Engineer: What surface does the binder cover on this CBS domain-containing protein?

The target is: MEVRKLMLDNVVTTRRIPMTSTGCDNLRAIQKWMQEGIGKLVDSPVEIPFPTVINNVLADYVKMKGIKVEPHVKQGS

The starting nanobody is: DVQLQESGGGLVQAGGSLRLSCAASGSVSNFILMGWWRQAPGKEREFVARIFSDGDTKLADSVKGRFTISIDSAENTLALQMNRLKPEDTAVYYCFAVRLNTYWGQGTQVTVSS

Computed backbone of the complex, before any changes:
């Protein structure tokens, strides 16, 4: 039995973020939901670390709300 | 809104090859994985292959060594190369992609005749 971690791609920074207890509960609930759904979809258990969960939630929220996003630039003055 | 469109299906003789493609509409560079399922007549859907955004692949045991999955992130396209096809590979093939939710294509028919 091998559990595959779905790590982020192209990480540019790491941040320490304070969270409420409700925020932690919500994050764990989304993580569980994603792991269960994807595990069934790809016929094997997966692990989705919190950074992967958070970044995908943000991406879907932005798309759902139509929020205009300036892309991250590699270099700038 | 994510929409997936499969292409490349058709009729092929046993032992032959087909290449399926899945084009994604909209901005899809953030999918954490993509893949293929299939459903043969009278059977339950079954997993065929998936590829993670980091390039890691998995294929079902029934297609290992015959099928290859790949992604062109610049074109937002997913491919399934199917070699040494067998009649039991006959099915409708569905592309899927995952971000938070799972998005599905409409399916493309692959028929392998003996």

Analyst: It covers hydrophobic helical surface and neighbouring strands, with charged residues alongside. All structures and outcomes here are computed, not measured. Numbering runs sequentially along each chain, without an antibody scheme.

Engineer: N101F, in CDR3, would impair predicted recognition. True?

Analyst: Not true; predicted recognition improves. Asparagine only grazes target W33 and D60, whereas phenylalanine rests against both and M64, and its backbone hydrogen-bonds to D60. Covering that partly hydrophobic patch probably helps. This variant becomes the running best, the base for further edits.

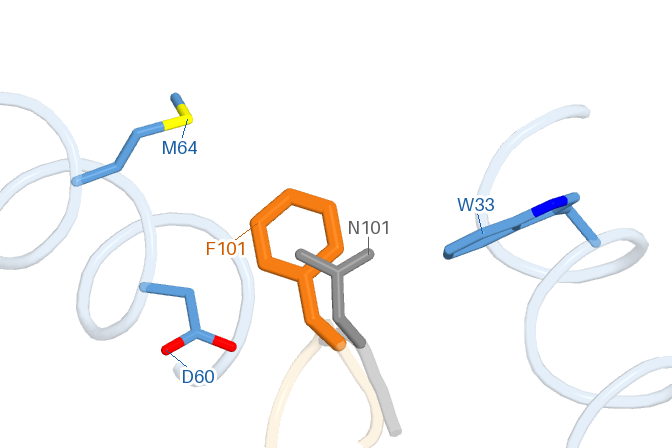
N101F beside target W33, D60 and M64, with the old side chain gray, the new orange and target residues blue. Only one of the repeated predictions is pictured each time, with dashes for its possible hydrogen bonds; the text follows the consensus of the predictions, so the two can differ.

Engineer: Is T102D, next door, tolerated without loss of predicted affinity?

Analyst: No, modelled affinity falls, and the edit is dropped. Both residues merely brush target L41, so the contacts explain little; a charge near leucine may be unwelcome.

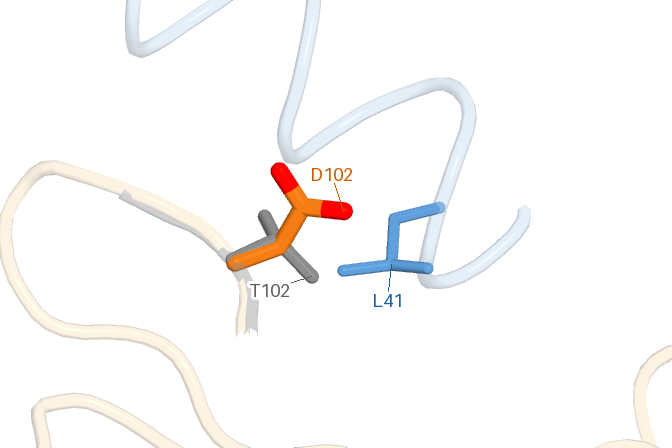
T102D beside target L41.

Engineer: Is D56Q with K58L, in CDR2, bad news?

Analyst: Yes, predicted binding suffers, so neither stays. Glutamine loses the salt bridge to target R4, and leucine hardly reaches target S44, where lysine rests. Either edit could be responsible.

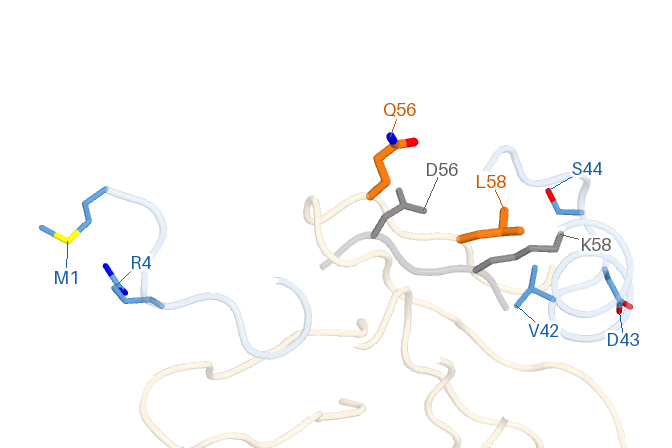
D56Q and K58L near target R4, D43 and S44.

Engineer: Is S53N, in CDR2, an upgrade or a downgrade?

Analyst: Neither; a predicted sideways move. Serine skims target M7, while asparagine hydrogen-bonds to its backbone without evident benefit. The running best stands.

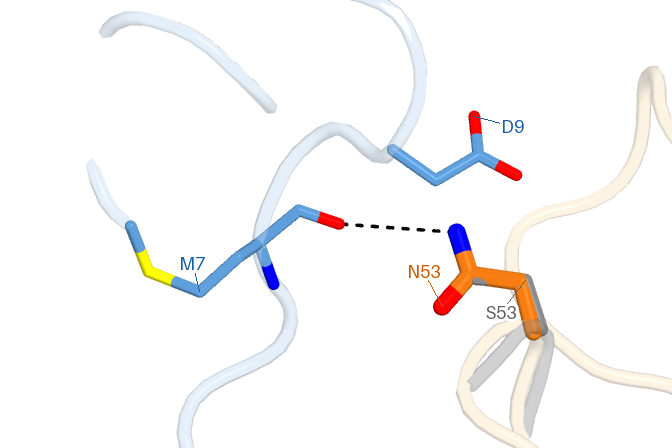
S53N near target M7 and D9.

Engineer: After I32L in CDR1 together with S53N, does the nanobody bind more or less avidly?

Analyst: More avidly, the prediction suggests, and both are kept. Isoleucine brushes several residues, whereas leucine settles against target L6 and T52; asparagine again bonds to target M7. Since S53N alone is neutral, leucine's shape probably supplies the gain, though the two may cooperate.

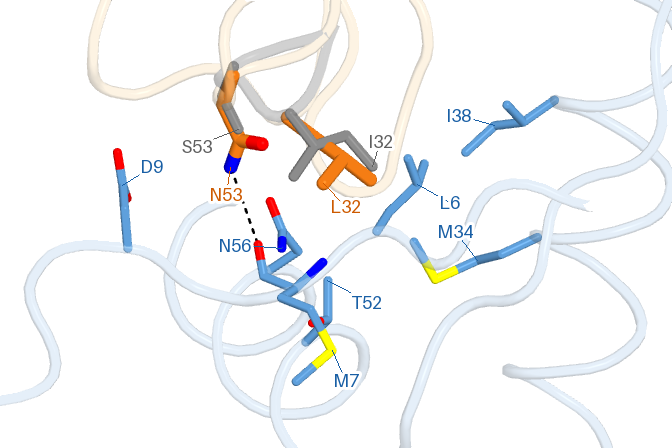
I32L and S53N near target L6, M7 and T52.

Engineer: R99F with L100F, in CDR3, would impair predicted recognition. True?

Analyst: True, predicted recognition is badly impaired, and both are dropped. Binder F100 keeps leucine's contacts and adds target I30 and N56, but F99 forfeits the salt bridge to target D60. Lost charge pairing or crowding by the rings could explain it.

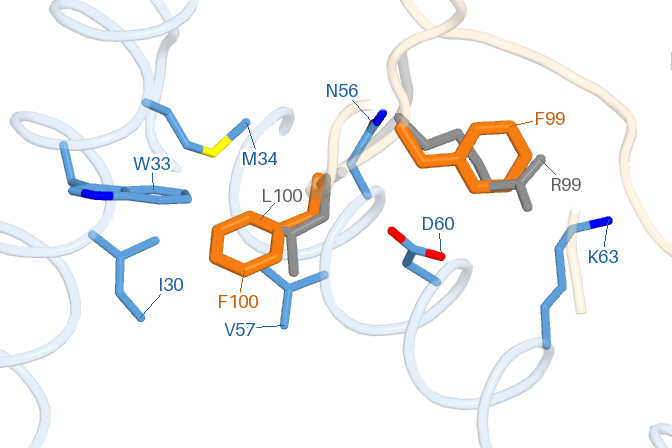
R99F and L100F near target W33, M34 and D60.

Engineer: Is S27N, in CDR1, tolerated?

Analyst: Yes, with computed affinity about unchanged. Neither residue has a lasting target contact, which fits. The edit is not carried forward.

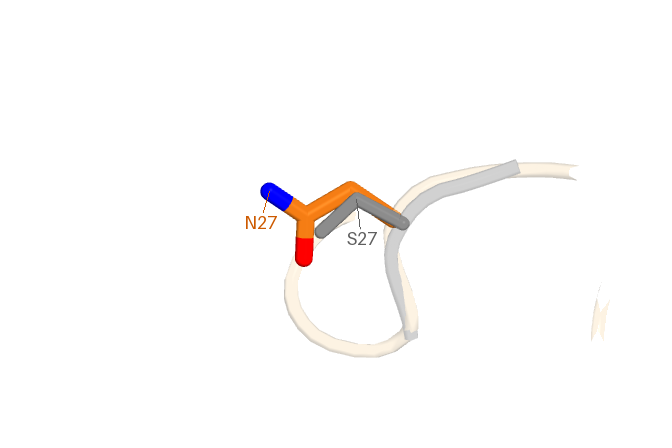
S27N, with no target residue close enough to draw.

Engineer: Frankly, is F52L in CDR2 with R99G in CDR3 bad news?

Analyst: Yes, predicted binding suffers greatly; neither stays. Leucine retains phenylalanine's contacts with target R4 and L6, but glycine loses the bridge to target D60, and binder L100 comes off target W33 and M34. Glycine may loosen the loop, though its effect is not isolated.

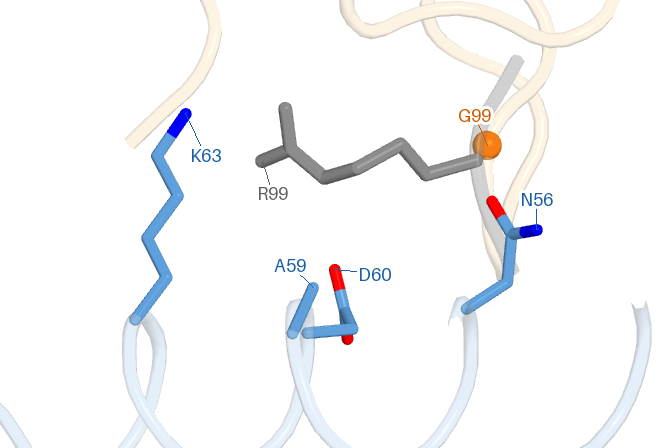
R99G near target N56, A59, D60 and K63.

Engineer: Is D56Y with K58L an upgrade or a downgrade?

Analyst: A large predicted downgrade, so both go. Tyrosine lies against target R4 without the salt bridge, and leucine loses lysine's hydrogen bond to the target D43 backbone. Nonpolar contact seems a poor substitute here.

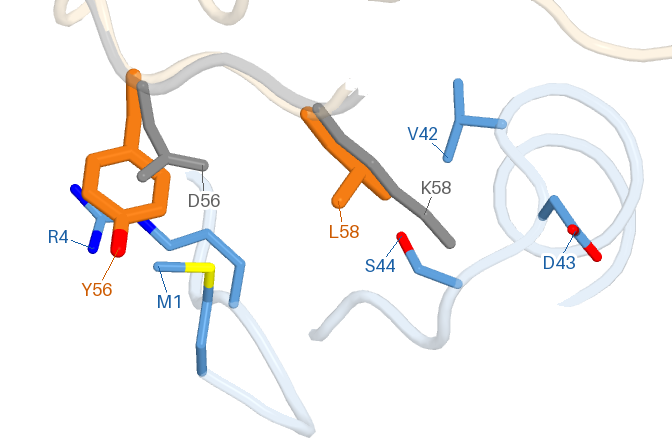
D56Y and K58L near target R4, D43 and S44.

Engineer: After L32V with F101Y, is binding more or less avid?

Analyst: Less avid, as modelled, and neither is kept. The shorter valine holds target L6 but loses T52, while tyrosine holds target W33 and D60 but loses M64. Either loss of packing might matter.

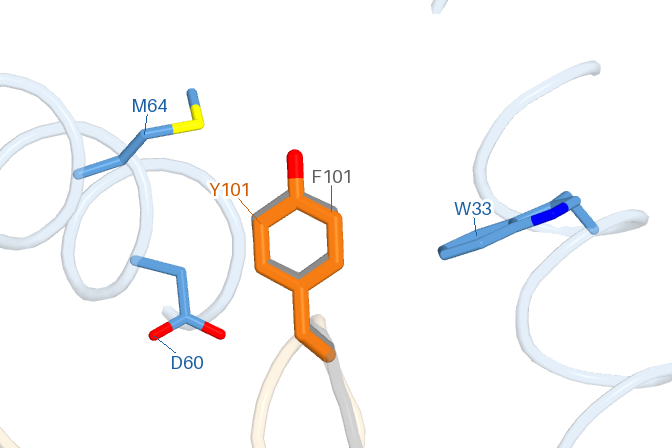
F101Y beside target W33, D60 and M64.

Engineer: L32K would impair predicted recognition. True?

Analyst: True, predicted recognition is impaired, so leucine stays. Lysine trades packing against target L6 and T52 for a hydrogen bond to M7's backbone and a salt bridge to D9. Binder F52 also leaves target L6. The polar links apparently cannot repay the lost packing.

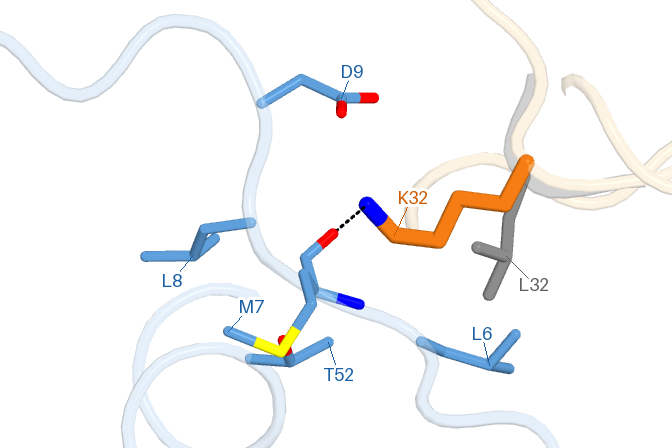
L32K near target L6, M7, D9 and T52, with the old binder laid onto the new pose.

Engineer: Is K58N tolerated?

Analyst: No, predicted affinity is lost, so lysine stays. Asparagine, perhaps too short, gives up the bond to the target D43 backbone and only grazes R4. Binder W37 also loses its hold on target L41.

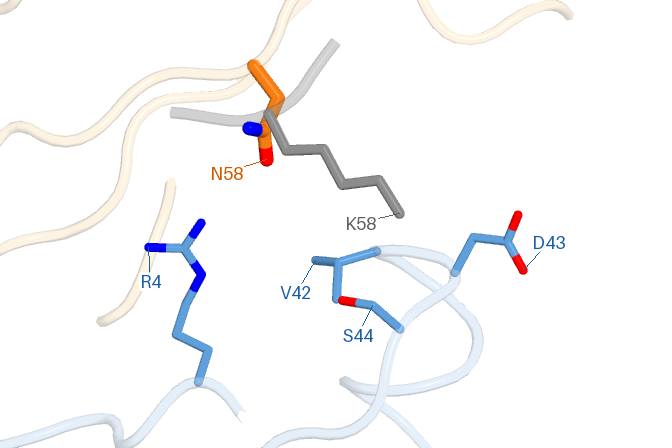
K58N near target R4, V42, D43 and S44.

Engineer: Is F31L, in CDR1, bad news?

Analyst: No, good news: predicted binding rises, and the edit joins the running best. Neither residue steadily touches the target, so the effect looks indirect, perhaps through loop shape. Binder S27 now meets target K63, while binder N30 gains contact with target L8 and a backbone hydrogen bond to N56.

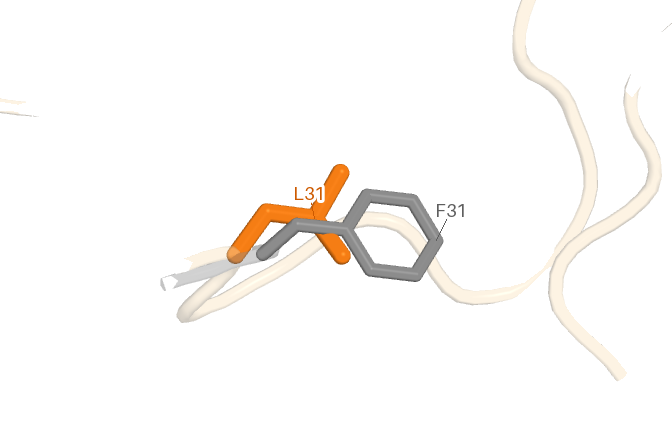
F31L, with no target residue close enough to draw.

Engineer: Is D56A an upgrade or a downgrade?

Analyst: Neither, by prediction, and it is not adopted. Alanine loses the salt bridge to target R4, so that bridge seems dispensable, perhaps because binder D54 also pairs with R4. This casts suspicion on K58L in the earlier pairs, without proving it responsible.

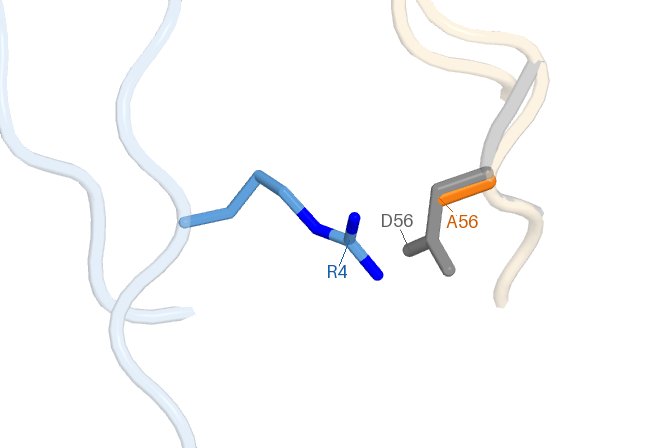
D56A beside target R4.

Engineer: After R50W in CDR2 with F96M in CDR3, is binding more or less avid?

Analyst: Far less avid in the prediction; both are dropped. Tryptophan keeps arginine's contact with target V42 but not its hydrogen bond to S44. Methionine loses phenylalanine's packing against target L41 and V42, and binder W37 loses its bond to the L41 backbone. Together they probably disturb the fit over this hydrophobic patch.

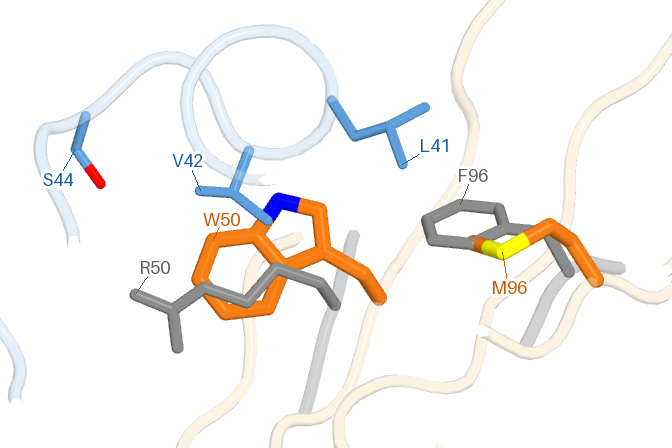
R50W and F96M near target L41, V42 and S44.

Engineer: L32P would impair predicted recognition. True?

Analyst: True, predicted recognition is severely impaired, so leucine remains. Proline loses target T52 and scarcely reaches L6. The pose shifts, and binder S27 and N30 lose contacts. Proline's constrained backbone may distort CDR1.

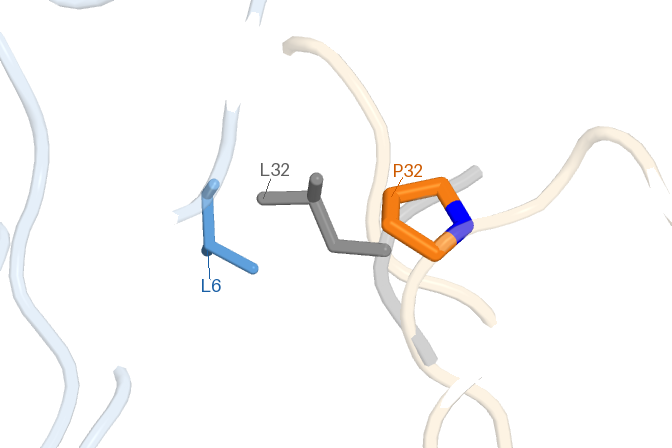
L32P near target L6, with the old binder laid onto the new pose.

Engineer: Is N30D, in CDR1, tolerated?

Analyst: No, expected affinity drops, and the edit is discarded. Asparagine lies against target L8 and hydrogen-bonds to N56; aspartate holds neither. Their sizes are similar, so the added charge or missing amide donor is the likely cause.

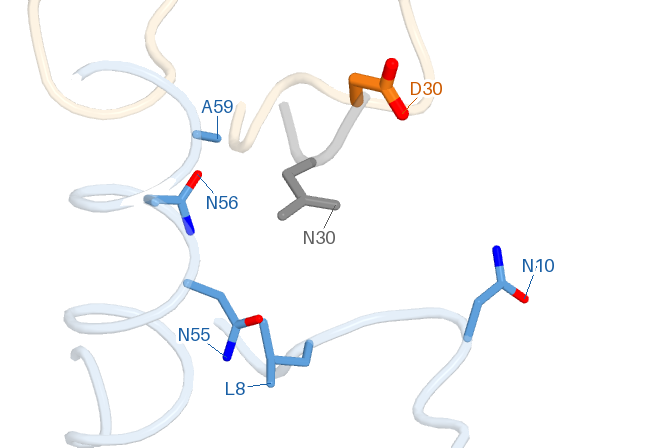
N30D near target L8, N10 and N56.

Engineer: Which design is best overall?

Analyst: The one carrying F31L, I32L, S53N and N101F. It is predicted to bind far better than the start, with moderate confidence in its interface.

Its sequence is: DVQLQESGGGLVQAGGSLRLSCAASGSVSNLLLMGWWRQAPGKEREFVARIFNDGDTKLADSVKGRFTISIDSAENTLALQMNRLKPEDTAVYYCFAVRLFTYWGQGTQVTVSS

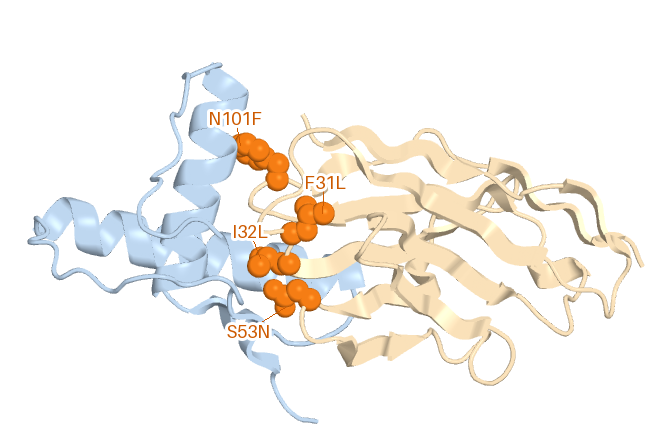
The final complex, with the target pale blue, the binder pale orange and side chains changed from the start as orange spheres.

Engineer: What does this target want from a binder?

Analyst: The predictions favor well-fitted hydrophobic side chains with polar support. In CDR3, that means F101 against target D60 and M64, L100 against target W33, M34 and V57, and positively charged R99 paired with target D60. Over target L41 and V42, they favor keeping the binder's aromatic W37, F47, F96 and W104, alongside R50. The case for R50, F96, R99 and L100 rests on paired edits, and that for the framework aromatics on contacts alone.

In CDR1, they favor leucine at 32 against target L6 and T52, leucine over phenylalanine at 31, and a neutral amide at 30. In CDR2, they favor lysine at 58 reaching target D43, while 56 tolerates alanine. They disfavor aspartate at 30 or 102, lysine or proline at 32, and the paired replacements that remove R99 or F96.